The target is the adenylate kinase isoenzyme 6 homolog of the whipworm Trichuris.

Target sequence: MVRRSKPNFLIAGTPGTGKTTVCNRVVQLAPLELINLSNLAREHGFLKEFDDTFQCPVVDEDKLFSYVEKKLLQGNCIVDYHACDIFTPRTIDAVFVLRCDTEILYDRLVSRGYGPTKLQSNMECEIFDSLLEEAMNAFPHDHVFALKNNNEQDVEVNAKLIVSQYRSWKQPDDKRCSKKAGLCSSSE

The binding site is a mostly helical surface that mixes hydrophobic and acidic side chains. A 64-residue minibinder lies against it with two helices.

Starting binder: MRRRRDEDEDEDEEVEYLRRVREETYRELMELKDSNAPPEEFERMKQFLLARFMEVHALLRRNR

Target residues Y106, M123, I127 and F128 offer nonpolar surface, while E103, D107, E124 and D129 supply negative charge. Every structure and effect on binding described here is a computed, presumably reasonable guess, and none has been measured.

## Trial 1: L50E and R61V

Binder L50 rests against target E124, while binder R61 forms a salt bridge with target D107 and touches V110. What happens with L50E and R61V together?

Predicted binding is greatly reduced, and the starting design remains the running best. The variant cannot be placed reliably on the target. A glutamate beside E124 may be repelled, and valine cannot pair with D107, but these effects cannot be separated.

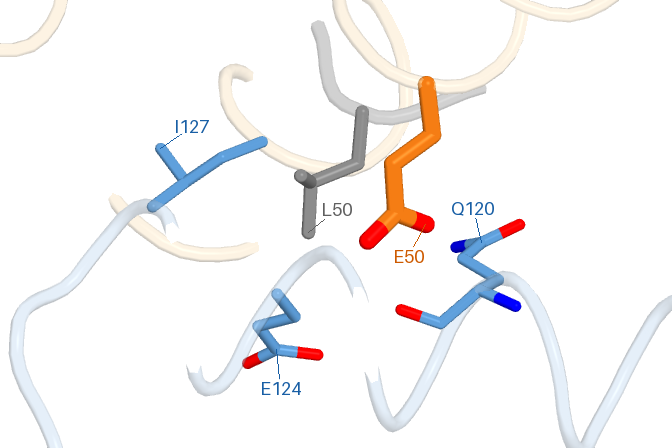
L50E laid onto the earlier design's pose, with the old side chain gray, the new one orange, and target Q120, E124 and I127 blue. Throughout, dashed lines are the polar contacts of just the one model drawn; the description keeps to bonds found in a majority of the models.

## Trial 2: K46F

In the binder's second helix, K46 lies against target E124 and F128 and pairs its charge with E124. How does the aromatic replacement K46F fare?

It brings a large predicted loss, with no dependable bound arrangement. Lysine probably suits this spot because it offers both a hydrocarbon stem for F128 and a positive tip for E124.

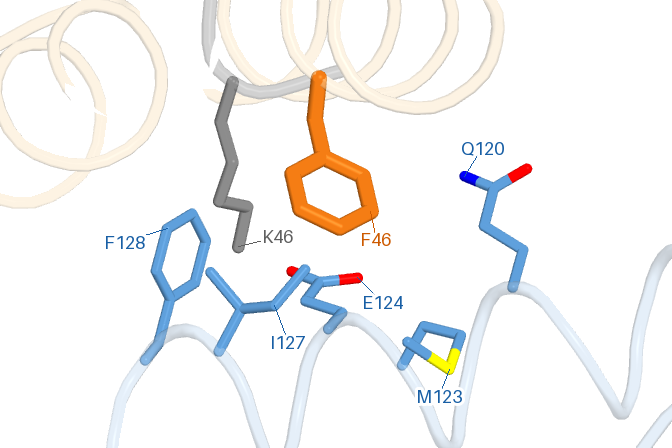
K46F beside target Q120, M123, E124, I127 and F128.

## Trial 3: Q47M and R61M

Binder Q47 hydrogen bonds to target Q120, and binder R61 pairs with target D107. What do Q47M and R61M do?

The variant is predicted to bind far worse. M47 only grazes Q120, and M61 settles against target Y106. The new packing apparently fails to repay the lost polar interactions, though either replacement could be responsible.

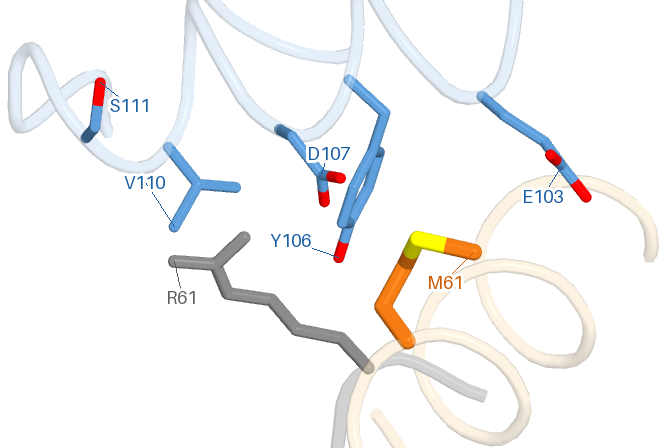
R61M among target E103, Y106, D107, V110 and S111.

## Trial 4: R64E

The binder's terminal residue, R64, forms salt bridges with target E103 and D107. What follows when R64E reverses its charge?

Predicted binding is essentially unchanged, and the replacement is not kept. E64 now sits near the similarly charged D107. A flexible chain end might soften that repulsion, but the contacts do not explain the tolerance.

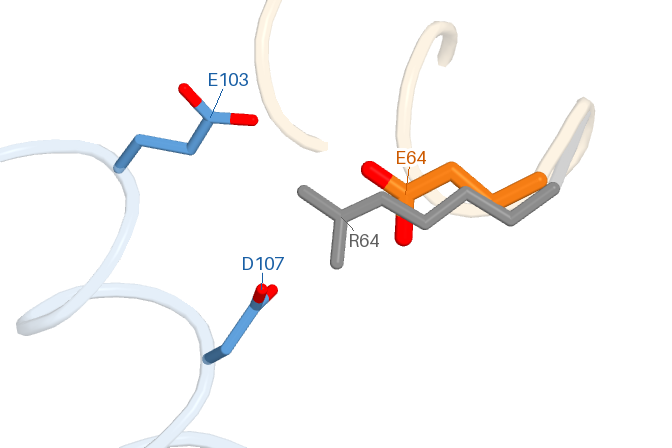
R64E near target E103 and D107.

## Trial 5: R64Q

And if the same arginine, paired with target E103 and D107, becomes neutral through R64Q?

This time the predicted loss is large. Q64 makes no lasting contact, binder H57 leaves target T102, and binder R61 gains contact with target Y106. Losing the positive charge cannot be the whole reason, since glutamate is tolerated here.

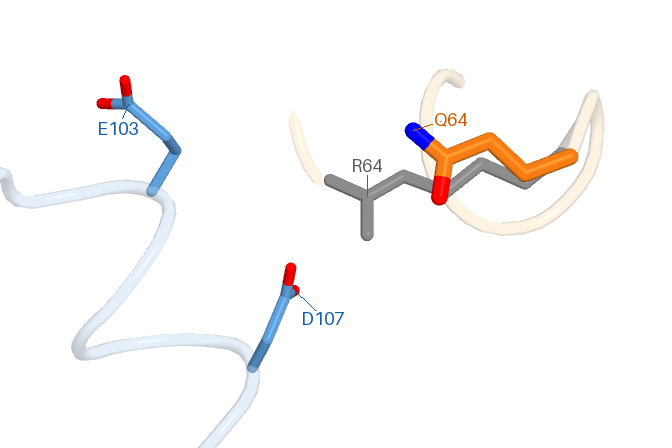
R64Q near target E103 and D107.

## Trial 6: D12P

Binder D12 sits in a loop ahead of the first helix and has no stable contact with the target. Does D12P make a difference?

The variant is predicted to bind better and becomes the running best. P12 also stays clear of the target, so any explanation is indirect. Proline may restrain the loop, or removing a negative charge may suit the acidic site.

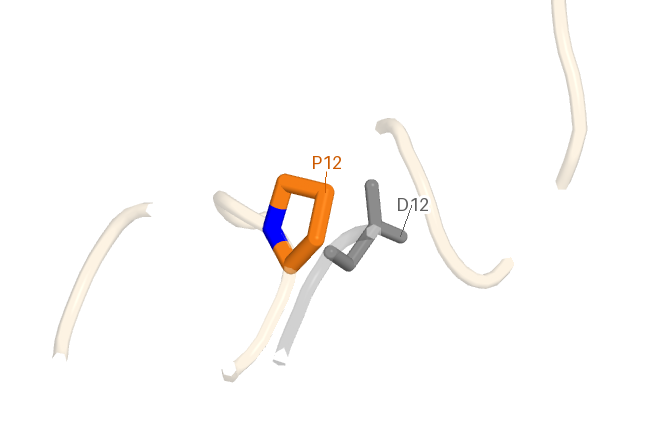
D12P, with no target residue close enough to draw.

## Trial 7: L29K and K46P

Binder L29, in the first helix, covers target I127 and F128, while binder K46 engages target E124 and F128. What comes of L29K with K46P?

Predicted binding falls sharply, and no trustworthy pose emerges. Lysine may bring an unwelcome charge to the hydrophobic patch, while proline cannot pair with E124 and may distort the second helix.

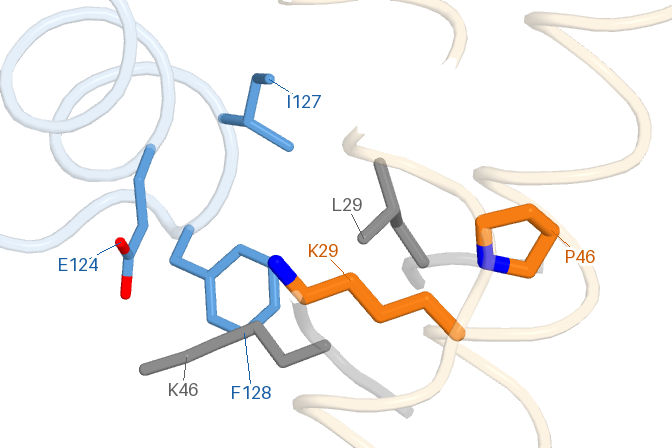
L29K and K46P laid onto the earlier design's pose, with target E124, I127 and F128.

## Trial 8: R19K

In the binder's first helix, R19 only brushes target E103. How much does R19K, which preserves the charge, matter?

It gives a large predicted loss. K19 forms a salt bridge with E103, but binder R22 loses its own, and binder L29 and M30 come away from target I127. Binder L49 and L60 gain packing, while binder E43 approaches the acidic target E124. This wider rearrangement probably outweighs the new ion pair.

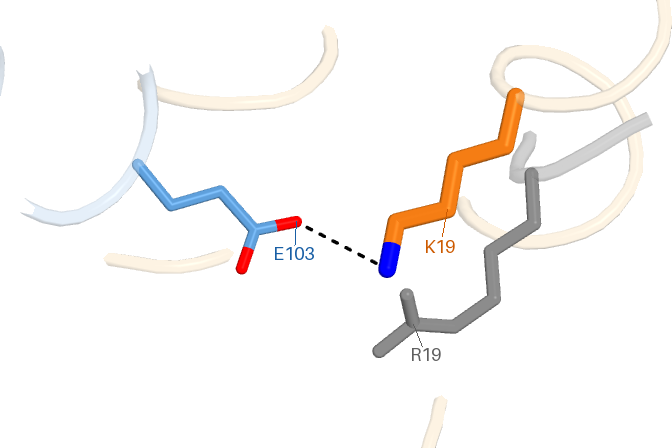
R19K beside target E103, with the old binder laid onto the new pose.

## Trial 9: R22L and Y26K

Further along that helix, binder R22 pairs with target E103, and binder Y26 leans on target I127. What is the effect of R22L with Y26K?

Predicted binding is improved, and both join D12P in the running best. L22 still touches E103, while K26 retains I127 and adds packing and a hydrogen bond with target T102. Binder F53 and H57 now reach target M123, and binder L60 meets E103, although binder L50 leaves target Q120. The helices may fit more closely overall, but neither replacement can be credited alone.

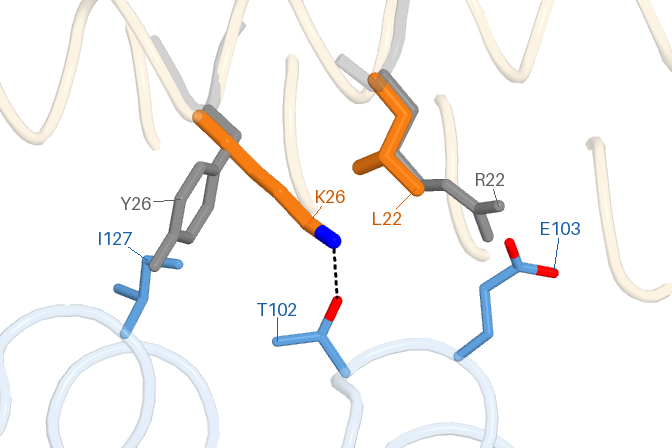
R22L and Y26K with target T102, E103 and I127.

## Trial 10: V15I and R27E

Neither V15 nor R27, both in the binder's first helix, holds a contact with the target. Where do V15I and R27E lead?

Predicted binding stays about level, so the running best stands. Binder L22 loses target E103, and binder K33 loses its salt bridge with target D129. The new side chains remain off the interface, which may explain why they are tolerated.

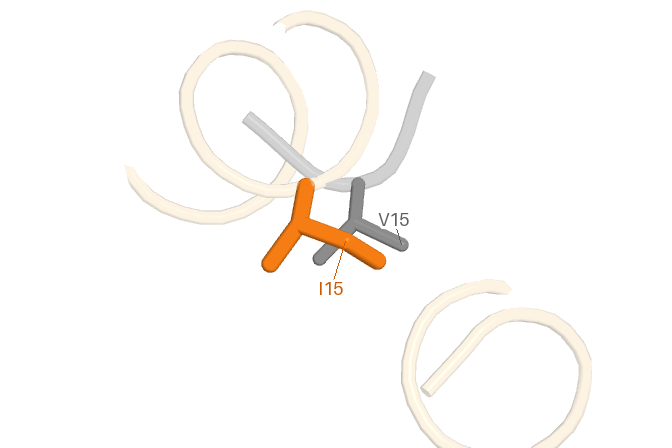
V15I, with no target residue near enough to show.

## Trial 11: H57L and L59D

Binder H57 hydrogen bonds to target T102 and nestles among E103, Y106 and M123, whereas binder L59 has no regular partner on the target. How do H57L and L59D fare?

Together they are predicted to bind much worse. L57 keeps only E103 and Y106, and D59 makes no stable contact. Binder K26 switches from target T102 to D129, and binder E43 nears target E124. Aspartate, a poor helix former, may unsettle the second helix, though this trial does not isolate it.

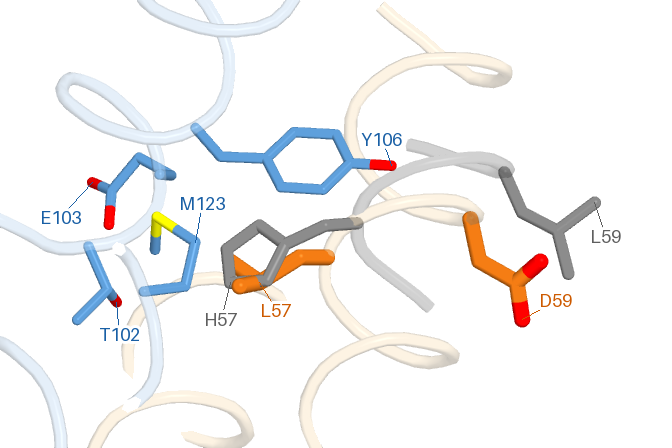
H57L and L59D with target T102, E103, Y106 and M123.

## Trial 12: K46F and R61V

Binder K46 and R61 form salt bridges with target E124 and D107, respectively. What if K46F and R61V make both nonpolar?

A large predicted loss follows. F46 still lies against target E124 and F128, and V61 against Y106, but their ion pairs are gone, as is the hydrogen bond from binder Q47 to target Q120. Given trial 2, K46F might be enough to explain the result.

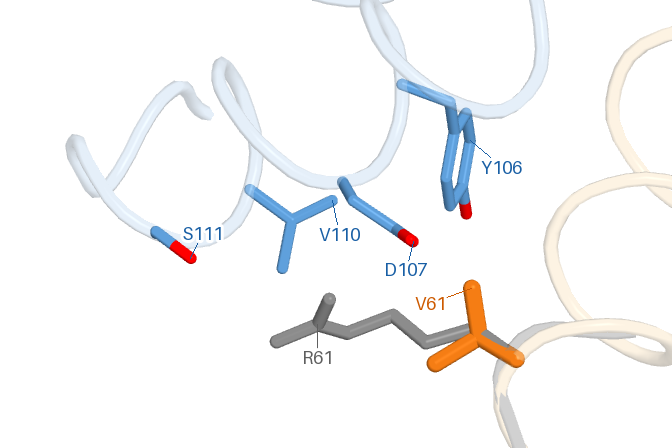
R61V with target Y106, D107, V110 and S111.

## Trial 13: M30L

Binder M30, in the first helix, makes only glancing contact with target I127. What does M30L change?

Predicted binding hardly moves, and methionine stays. L30 skims target I127 and F128, binder L50 regains target Q120, and binder K33 loses target D129. One hydrophobic side chain seems about as good as the other at this marginal position.

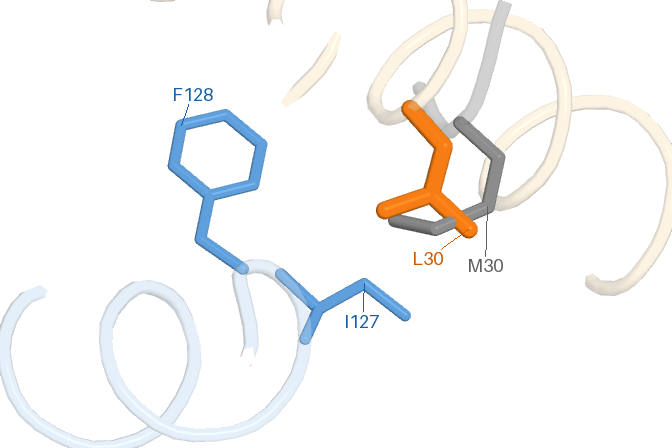
M30L next to target I127 and F128.

## Trial 14: L22R and H57L

Binder L22 touches target E103, and binder H57 sits among target T102, E103, Y106 and M123. What happens when L22R restores the original arginine alongside H57L?

Predicted binding is strongly reduced. R22 now reaches target D129 and the backbone of E126 and I127, coming close to the positive target R99. L57 lacks histidine's hydrogen bond, binder K26 leaves T102, and binder R19 loses its salt bridge with E103. Repulsion and rearrangement may together cost more than the new bonds return.

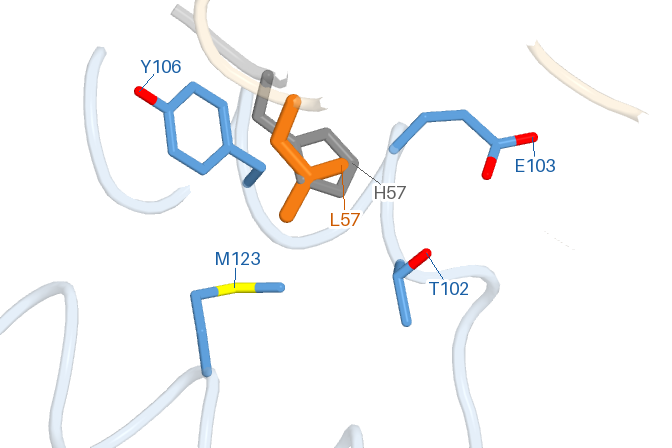
H57L amid target T102, E103, Y106 and M123.

## Trial 15: E31A

Binder E31 lies in the first helix without any persistent target contact. Does trimming it with E31A matter?

There is no appreciable predicted change, and the replacement is left behind. A31 is also out of contact, while binder L22 and K33 lose their links to target E103 and D129, respectively. Removing a negative charge seems insufficient in itself to help.

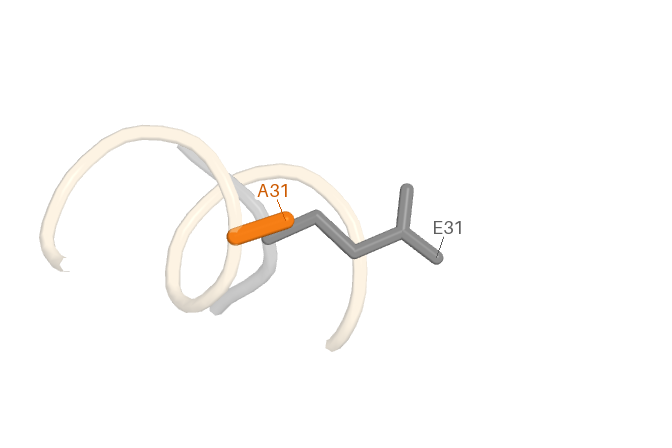
E31A, with no target residue within drawing range.

## Trial 16: L18I and L60F

Binder L18, in the first helix, stands clear of the target, while L60, in the second, rests on target E103. What results from L18I with L60F?

The pair is predicted to bind far worse. I18 lightly touches target T102 and E103, F60 loses contact, and binder K26 and K33 give up their bonds to target T102 and D129. The bulky ring may fit poorly, or the branched isoleucine may disturb its helix.

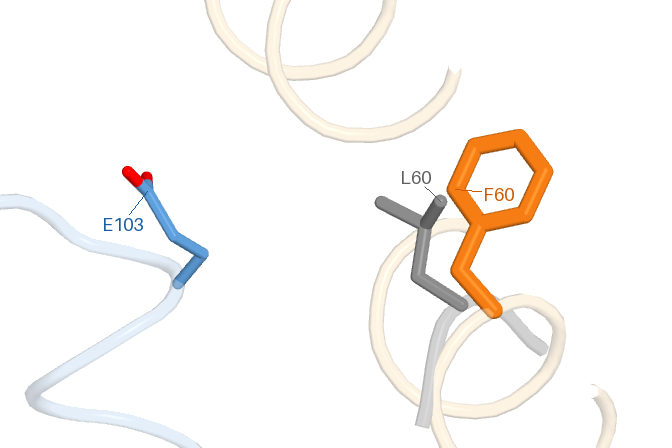
L60F near target E103.

## Trial 17: H57L

Binder H57 has its hydrogen bond to target T102 and its packing against E103, Y106 and M123. What does H57L do alone?

Predicted binding is about unchanged, and histidine is retained. L57 touches E103 and Y106, while both it and binder K26 lose T102. Those hydrogen bonds therefore appear dispensable, and the predicted losses in trials 11 and 14 probably arise from L59D and L22R, alone or in combination with H57L.

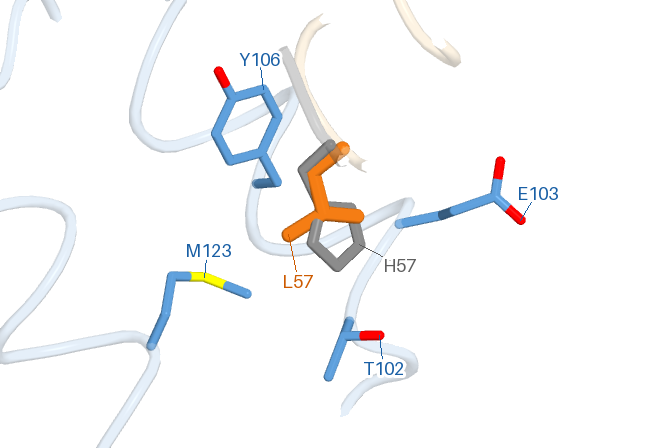
H57L beside target T102, E103, Y106 and M123.

## The resulting design

The best design overall comes from trial 9 and carries D12P, R22L and Y26K. It is predicted to bind far better than the start, with a confidently modelled interface.

Final binder: MRRRRDEDEDEPEEVEYLRRVLEETKRELMELKDSNAPPEEFERMKQFLLARFMEVHALLRRNR

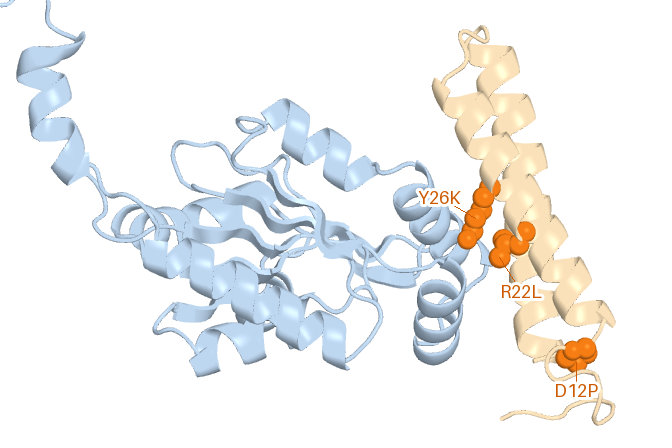
The whole final complex, with the target pale blue, the binder pale orange, and the side chains changed by D12P, R22L and Y26K as orange spheres.

The predictions favor a hydrophobic core bordered by long, positive side chains. Binder L29 covers target F128, while binder F53 and M54 together cover target Y106, L119, M123 and I127, though neither of those two is tested by replacement. Around them, binder R19, K33, K46, R61 and R64 pair with the target's acidic residues. The clearest case is lysine at binder position 46, which meets both target E124 and F128. Leucine at binder position 22 and lysine at 26 are favored as a pair, proline is favored at 12, and positions 30 and 57 each accept leucine.

The predictions argue against K46F, R19K and R64Q, although the tolerance of R64E shows that charge alone is an incomplete guide. On the less direct evidence of paired replacements, they also favor keeping binder Q47, L60 and R61, avoiding charges at binder positions 29 and 50, and not introducing proline or aspartate into the second helix.